The target is an FHA domain-containing protein from Onchocercidae.

Target sequence: MPVLAVLKGNDMDAYPVQQMNTAIGIDSSCDLNLRKIAPLCRAIAGRHAMLLFNKVTRRFELVLKHGNCFRVDGITYKNSDDSVKNILLCTCTGSSSVNYRHEIAYLHHGSIIDIGCARLIFASFF

Starting antibody Fv, with each chain numbered sequentially: VH: QVQLVQSGAEVKKPGASVKVSCKASGYTFTDSIMHWVRQAPGQGLEWIGEFYVQSDAANYNEKFKSKATMTVDTSTNTAYMELSSLRSEDTAVYYCASEHDYDYFIGMEYWGQGTLVTVSS VL: DIQMTQSPSSLSASVGDRVTITCSASSSKVILYWYQQKPGKAPKLLIYDASKLQSGVPSRFSGSGSGTDYTFTISSLQPEDIATYYCQQLLGGVFTFGQGTKVEIK

Predicted complex (target, then binder):
């Protein structure tokens, strides 16, 4: 399988994306398990998000699964507005963004992804 | 069937150390957070800390940071808590309790039977 | 500042009575839990995230509340419900228990 993209965080080896769908989270079944780079973080779901390669648009998309939110290039993406609850932090430093989306996040070379305390840099070869 | 089986009661003198074990079975140990909780006689519950088994990392209640050391052995599915410089006020029942790491704030679902540690001169 | 108050500290009620226990969280940004501890036994998780019933817990137990004010209710007290009940909050990575409420039968 060719390497389609790379995800790199602090204190981890670069993760080569060699598949169309990459599960991201802290469940041991995830393709990219973030527990090693965010060892005490409680803001990451087991299967938090999915990195998808869309063959039609030829773009990488980041989509929430069981996670409450993530941030891409300073923009917060949320699964839905849960209006009553104690809202989990999107990052360990707290959510202060007033810009949030319910949409799919499109990634480009150099995109910065924040999931809980984990920060990843996305590198594409397209 | 999930089980947490703790080591037996201990009697110690002030200044000694004790190591309590908690053997887990019936679930995937590496997908868990192991908590330690104590209860002095006639008193309420006190959270000591949590250990993220997958990341080999501990998060301590500040009150217990210099008192307790939590570790795990994934080859035997056993969690340990060592208490140092024991004093009479450390006399308590000590519980281990497991939480699923990926079940998003599910709480301390499974508990060991407790280990009485008695500190007396 | 992490402080919880749980009230009452004890109560006595008859079988079939509705029992209510309250817990004040130290912040509106907590996750709240309720535990039951029978004498000589380890605690048992009843309710997580304020209102979600743990698997296998009878439906007479319920929780409600948000922000800082939380309520635990036994809709019809049974003899096997004699226990001490604890609320617990998670705030900023720190778990804190309430002081407990001892429930007895009249």
């Amino acid at each position: 399988m060719p390497v389609l993209a790379v995800l790199k965080g602090n204190d981890m080896d670069a993760y080569p994306v060699q598949q169309m769908n990459t599960a991201i989270g802290i469940d041991s079944s995830c393709d990219l398990n973030l527990r090693k780079i965010a060892p005490l973080c409680r803001a990451i779901a087991g299967r938090h998000a999915m990195l998808l390669f869309n063959k039609v648009t030829r773009r990488f998309e980041l989509v929430l699964k069981h996670g409450n939110c993530f941030r891409v290039d300073g923009i917060t993406y949320k699964n839905s507005d849960d209006s009553v609850k104690n809202i989990l932090l999107c990052t360990c430093t707290g959510s202060s963004s007033v810009n949030y989306r319910h949409e799919i996040a499109y990634l480009h070379h150099g995109s910065i992804i924040d999931i809980g305390c984990a920060r990843l840099i996305f590198a594409s070869f397209f | 069937q999930v089980q947490l089986v703790q080591s037996g009661a201990e009697v110690k003198k002030p200044g000694a150390s004790v190591k309590v074990s908690c053997k887990a079975s019936g679930y995937t140990f590496t997908d868990s957070i192991m908590h330690w909780v104590r209860q002095a006689p006639g008193q309420g519950l006190e959270w000591i800390g949590e250990f993220y088994v997958q990341s080999d990392a501990a998060n301590y209640n500040e009150k217990f940071k210099s008192k307790a050391t939590m570790t795990v052995d994934t080859s035997t599915n056993t969690a340990y808590m060592e208490l140092s410089s024991l004093r009479s006020e450390d006399t308590a029942v000590y519980y281990c309790a497991s939480e699923h790491d990926y079940d998003y704030f599910i709480g301390m679902e499974y508990w060991g039977q407790g280990t009485l540690v008695t500190v007396s001169s | 500042d992490i402080q919880m108050t749980q009230s009452p500290s004890s109560l006595s009620a008859s079988v079939g009575d509705r029992v209510t226990i309250t817990c004040s969280a130290s912040s509106s940004k907590v996750i709240l839990y309720w535990y039951q501890q029978k004498p000589g036994k380890a605690p048992k998780l009843l309710i997580y995230d304020a209102s979600k019933l743990q698997s296998g817990v009878p439906s007479r137990f319920s929780g409600s509340g948000s922000g800082t004010d939380y309520t635990f209710t036994i809709s019809s007290l049974q003899p096997e419900d004699i226990a001490t009940y604890y609320c617990q909050q998670l705030l900023g990575g720190v778990f804190t228990f309430g002081q407990g409420t001892k429930v007895e039968i009249k």

Every structure and binding outcome here is a computed prediction, and none has been measured.

## Variant 1: heavy-chain Y102G, light-chain I31V

Heavy-chain Y102, in CDR-H3, lies against target I26, D27 and G46, while light-chain I31 grazes target N86 and L88. Predicted affinity rises sharply, and this becomes the incumbent.

G102 hydrogen-bonds to target G46, backbone to backbone, and V31 makes no lasting contact. Heavy-chain D101 also reaches target I26, and heavy-chain D31 bonds to the target S28 backbone. Removing the ring may let the loop settle closer, though this variant cannot separate the edits.

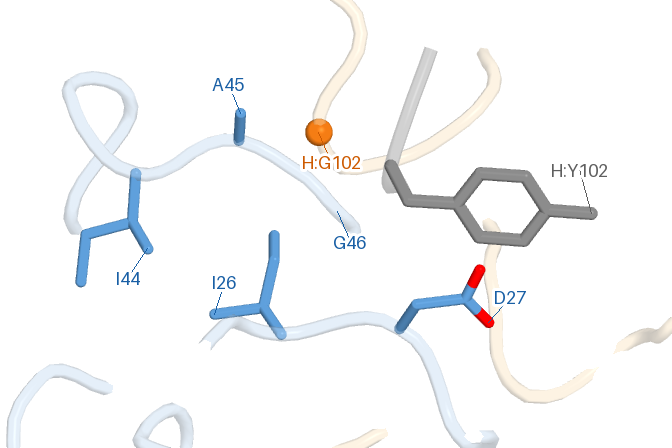
Heavy-chain Y102G near target I26, D27 and G46, with the old side chain gray, the new orange and target residues blue. Throughout, dashed lines are the polar contacts of just the one model drawn; only those that persist from model to model count as bonds in the text.

## Variant 2: heavy-chain Y52F

Y52, in CDR-H2, rests on target R35 and L40 and hydrogen-bonds to R42 and the L40 backbone. The variant ranks about level, so the incumbent stays. F52 packs against all three residues without those bonds, suggesting that the hydroxyl is dispensable.

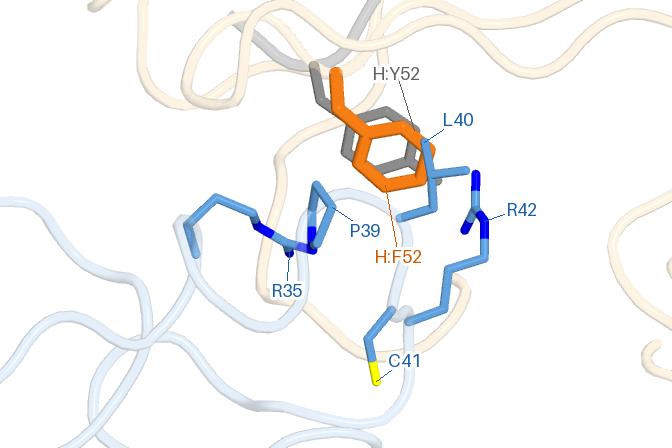
Heavy-chain Y52F beside target R35, L40 and R42.

## Variant 3: heavy-chain D31E

D31 hydrogen-bonds to target S28 while sitting near the like-charged D27. Predicted affinity holds steady, and the edit is not kept. Glutamate preserves both the bonding and the charge, so the extra methylene seems immaterial.

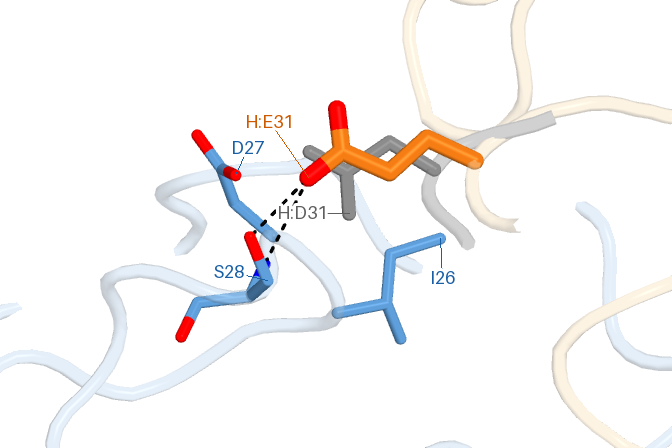
Heavy-chain D31E beside target D27 and S28.

## Variant 4: heavy-chain D31E/Q54E/F105L, light-chain L90M

Heavy-chain D31 bonds to target S28, and Q54 bonds to target N33 and the I26 backbone while leaning on R35. Heavy-chain F105 touches target R42 and L89, and light-chain L90 also meets R42. The set is predicted to diminish binding.

E54 loses its hydrogen bonds, E31 loses the backbone one, and neither L105 nor M90 holds R42. Glutamate lacks glutamine's amide donor, making Q54E a plausible but unproven culprit.

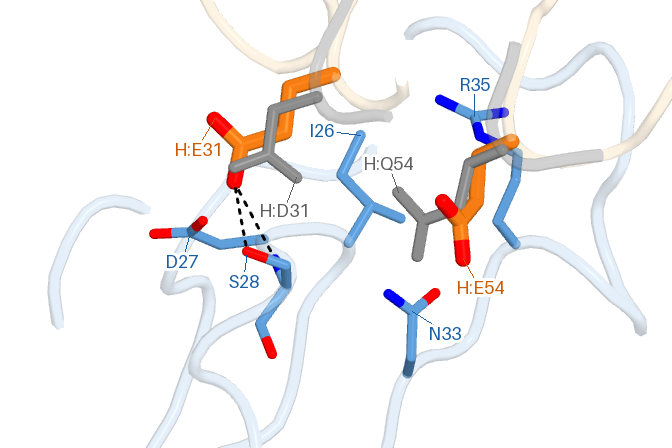
Heavy-chain Q54E and D31E near target I26, S28, N33 and R35.

## Variant 5: heavy-chain Y52Q

The incumbent's Y52 spans target R35, L40 and R42. With glutamine, predicted affinity falls steeply. Q52 still touches and hydrogen-bonds to R35 and L40 but misses R42. Polar bonds apparently cannot replace a broad ring here.

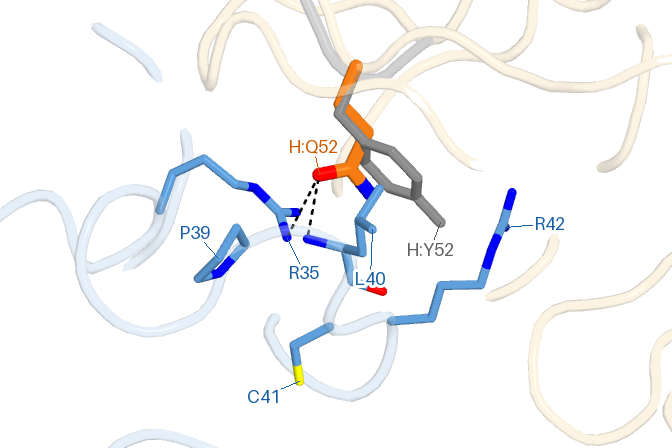
Heavy-chain Y52Q among target R35, L40 and R42.

## Variant 6: heavy-chain Y52I

Isoleucine replaces the same ring between target R35, L40 and R42. It ranks far worse. I52 retains only L40, the pose shifts, and heavy-chain S55 and D101 lose contact with target R35 and I26, respectively. Hydrophobicity alone seems insufficient, probably because a short, branched side chain cannot reach the arginines.

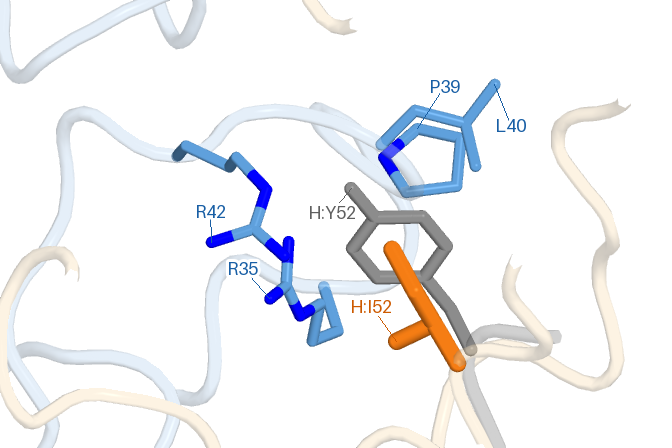
Heavy-chain Y52I with target R35, L40 and R42.

## Variant 7: heavy-chain S55D/E99F/Y104F, light-chain L90F

Heavy-chain S55 touches target R35 and bonds to the P39 backbone, and E99 forms a salt bridge with target R42. Heavy-chain Y104 lies along target A43, A45, G67, N68 and L89, bonding to the A43 and N68 backbones. Light-chain L90 contacts R42.

Predicted affinity drops heavily, and no reliable pose emerges. Removing a salt bridge and two hydroxyls could explain this, but no single edit can be blamed.

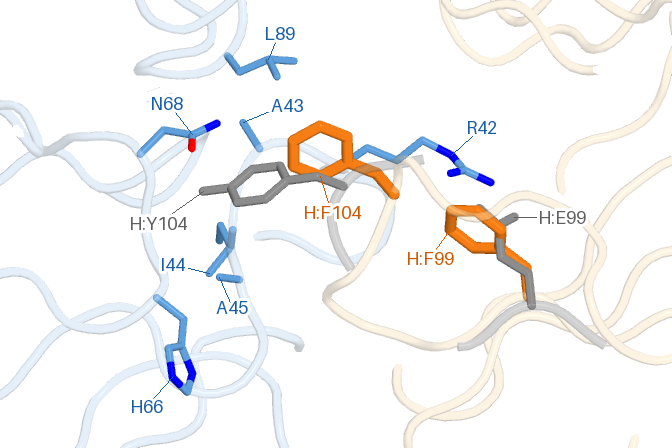
Heavy-chain Y104F and E99F near target R42, A43 and N68, overlaid on the incumbent's pose.

## Variant 8: heavy-chain T30L/F105L

T30 only brushes target S28, while F105 sits against target R42 and L89. The ranking is essentially unchanged, and neither edit is kept. L30 has no stable partner and L105 merely skims L89, so the ring at 105 probably contributes little.

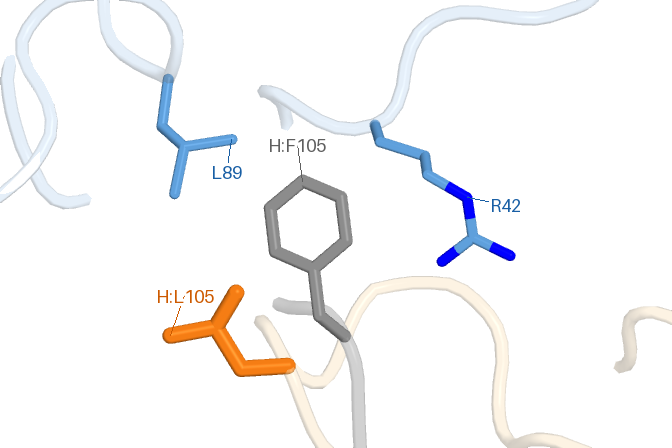
Heavy-chain F105L near target R42 and L89.

## Variant 9: heavy-chain Y52H

Histidine takes the place of Y52 against target R35, L40 and R42. This is predicted to diminish binding greatly. H52 touches only L40. Among the residues tried, only tyrosine and phenylalanine reach R42, which suggests that the site needs a six-membered ring's size and shape.

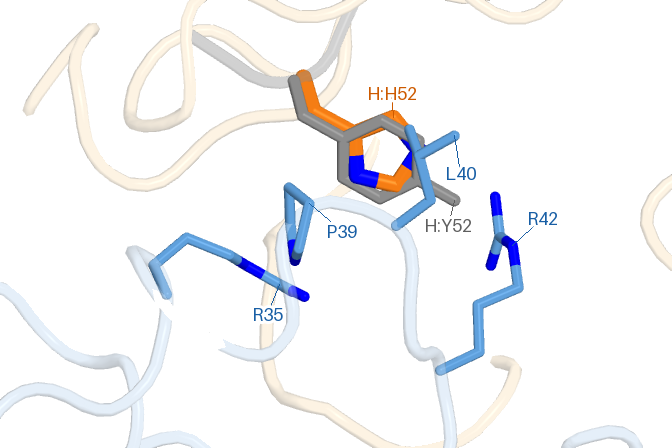
Heavy-chain Y52H alongside target R35, L40 and R42.

## Variant 10: heavy-chain F105D

F105 offers target R42 and L89 only nonpolar contact. Aspartate is predicted to boost binding, giving a new incumbent.

D105 forms a salt bridge with R42, joining heavy-chain E50 and E99 around that arginine, although heavy-chain Y104 loses its bond to target A43. Since leucine was tolerated without benefit, charge is the likely source of the gain.

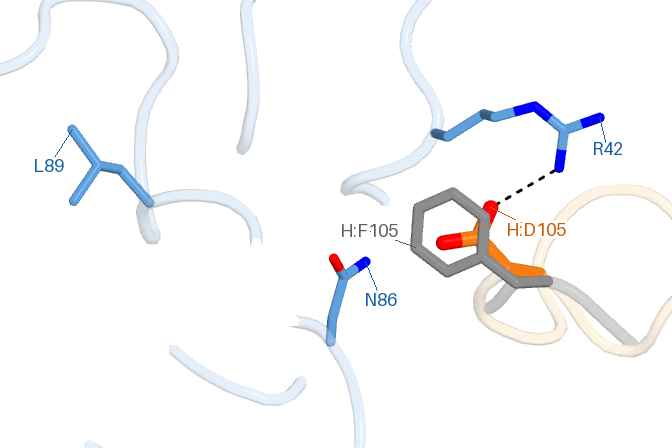
Heavy-chain F105D near target R42 and L89.

## Variant 11: heavy-chain D31F/S55D

D31 bonds to target S28, and S55 fits against target R35 and P39, bonding to the P39 backbone. The pair ranks much worse and yields no trustworthy pose. Phenylalanine cannot make D31's bonds, and aspartate cannot donate as serine does. Both variants carrying S55D fare badly, but neither isolates it.

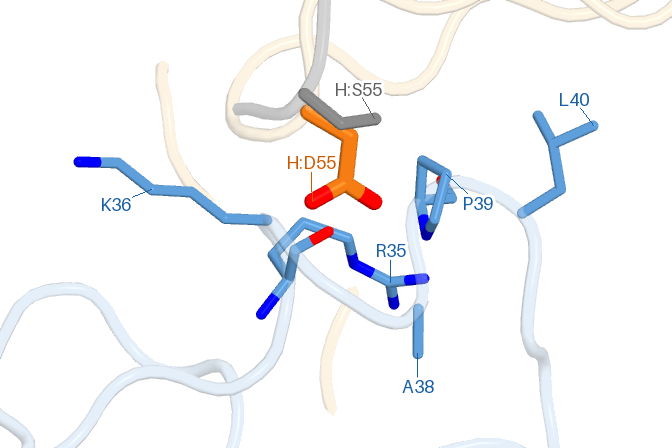
Heavy-chain S55D near target R35 and P39, overlaid on the incumbent's pose.

## Variant 12: heavy-chain G102Y

G102 makes a main-chain hydrogen bond with target G46, and this edit restores the original tyrosine. Predicted affinity falls.

Y102 covers target I26, D27, A45 and G46, and light-chain D49 gains a salt bridge to target K85. Yet the G46 bond disappears, along with heavy-chain D101's contact with I26 and D31's bond to the target S28 backbone. The reversal credits glycine with at least part of variant 1's gain, and suggests that close backbone approach outweighs side-chain coverage.

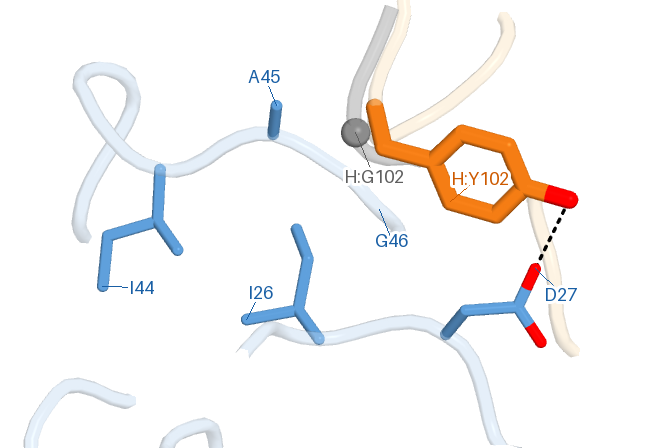
Heavy-chain G102Y against target I26, D27, A45 and G46.

## Variant 13: heavy-chain D31H/H35A

D31 bonds to target S28, whereas H35 has only a glancing contact with target R42. A large fall in affinity is predicted, with no dependable pose. Histidine may fit poorly beside S28, or H35 may support the antibody's own loops, but the contacts cannot decide.

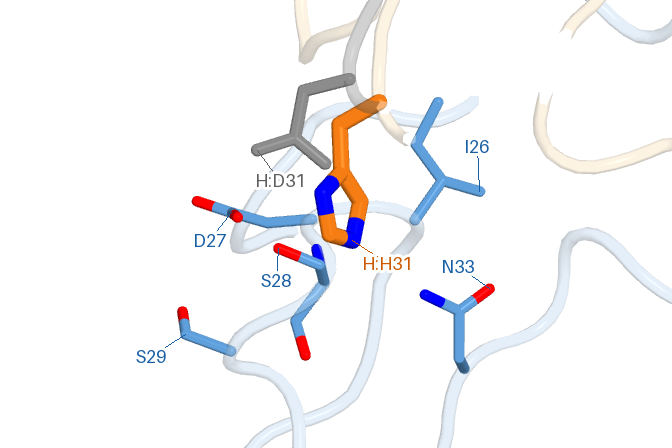
Heavy-chain D31H near target D27 and S28, overlaid on the incumbent's pose.

## Variant 14: heavy-chain Y52F/D56G, light-chain Y48E/G93Q

Heavy-chain Y52 engages target R35, L40 and R42. Heavy-chain D56, light-chain framework Y48 and CDR-L3 G93 have no persistent target contact. The combination ranks better and becomes the incumbent.

F52 still spans the same residues, and G56 stays clear while its neighbor A57 meets target P39. Light-chain E48 forms a salt bridge with target K85, and Q93 touches R42 and bonds to the L40 backbone. Light-chain L90 loses R42. Y52F alone was neutral, so the new light-chain contacts are an attractive explanation, though none is tested separately.

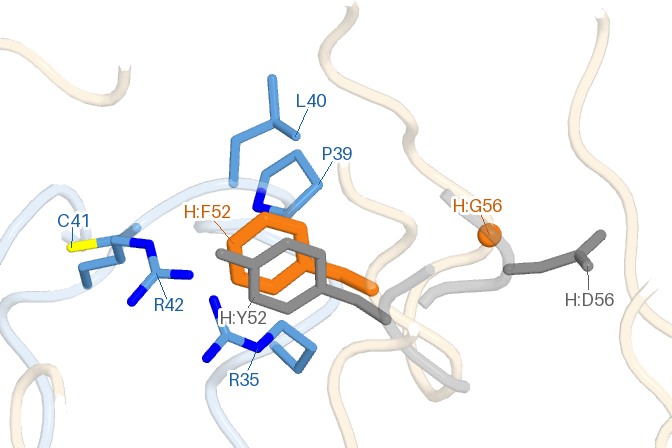
Heavy-chain Y52F and D56G near target R35, P39, L40 and R42.

## Variant 15: heavy-chain S55T/Y104R/D105A, light-chain K29D

Heavy-chain S55 bonds to target P39, and D105 pairs with target R42. Heavy-chain Y104 nestles among target A43 to A45, G67, N68, K85 and I87, while light-chain K29 touches target L88.

These edits are predicted to diminish binding severely, and the pose becomes uncertain. Losing the R42 salt bridge while placing arginine near K85 looks unfavorable, but the individual costs are unknown.

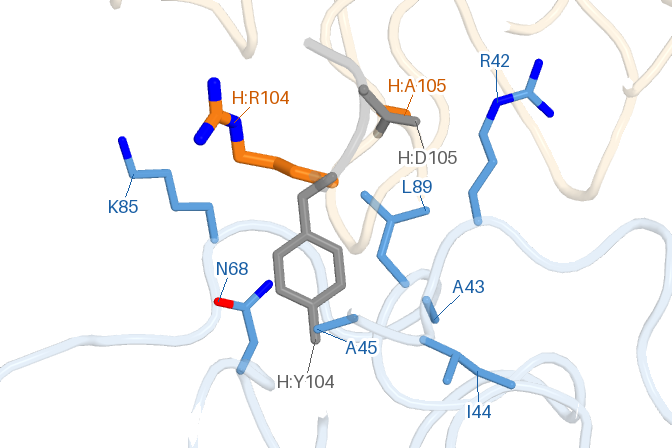
Heavy-chain Y104R and D105A near target R42, N68 and K85, overlaid on the incumbent's pose.

## Variant 16: heavy-chain A58I/D101T/G102S, light-chain D49V

Heavy-chain A58 grazes target L40, D101 touches target I26 and pairs with R35, and G102 bonds to target G46. Light-chain D49 rests against target K85. Predicted affinity falls a long way.

I58 still only grazes L40, T101 keeps I26 but loses the salt bridge, and S102 and V49 make no lasting contact. Light-chain E48's bridge to K85 also goes. New contacts from heavy-chain D103 to target H66 apparently cannot offset these combined losses.

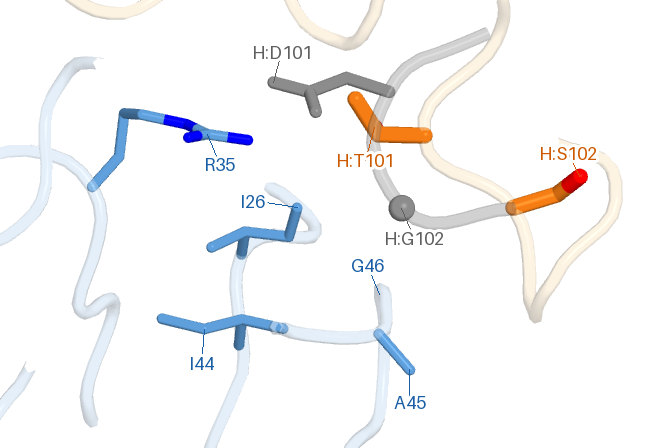
Heavy-chain D101T and G102S near target I26, R35 and G46.

## What this target wants

The best design overall is variant 14, which ranks far better than the start and has a confidently predicted interface. It carries heavy-chain Y52F/D56G/Y102G/F105D and light-chain I31V/Y48E/G93Q.

Final sequence: VH: QVQLVQSGAEVKKPGASVKVSCKASGYTFTDSIMHWVRQAPGQGLEWIGEFFVQSGAANYNEKFKSKATMTVDTSTNTAYMELSSLRSEDTAVYYCASEHDGDYDIGMEYWGQGTLVTVSS VL: DIQMTQSPSSLSASVGDRVTITCSASSSKVVLYWYQQKPGKAPKLLIEDASKLQSGVPSRFSGSGSGTDYTFTISSLQPEDIATYYCQQLLGQVFTFGQGTKVEIK

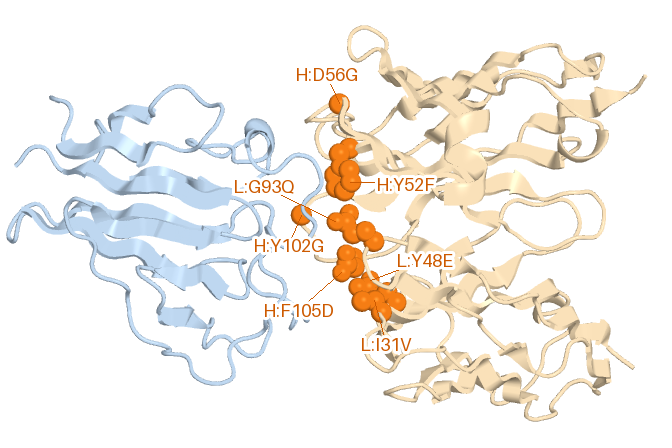
The final complex, with the target pale blue, the binder pale orange and side chains that differ from the start as orange spheres.

The predictions favor acidic partners for the target's basic residues: heavy-chain E50, E99 and D105 around R42, heavy-chain D101 at R35, and light-chain E48 at K85. Of these, only D105 is supported by a single edit.

Shape matters too. The clearest preferences are tyrosine or phenylalanine at heavy-chain 52, spanning target R35, L40 and R42, and glycine at heavy-chain 102, against target G46. Heavy-chain 31 accepts either acid beside target S28. On evidence from combined edits only, the models also favor keeping heavy-chain Q54, S55 and Y104 and light-chain Q93, which all hydrogen-bond to target backbone.

The predictions argue against glutamine, isoleucine or histidine at heavy-chain 52, tyrosine at heavy-chain 102, and sets of edits that strip acids from around the target's arginines.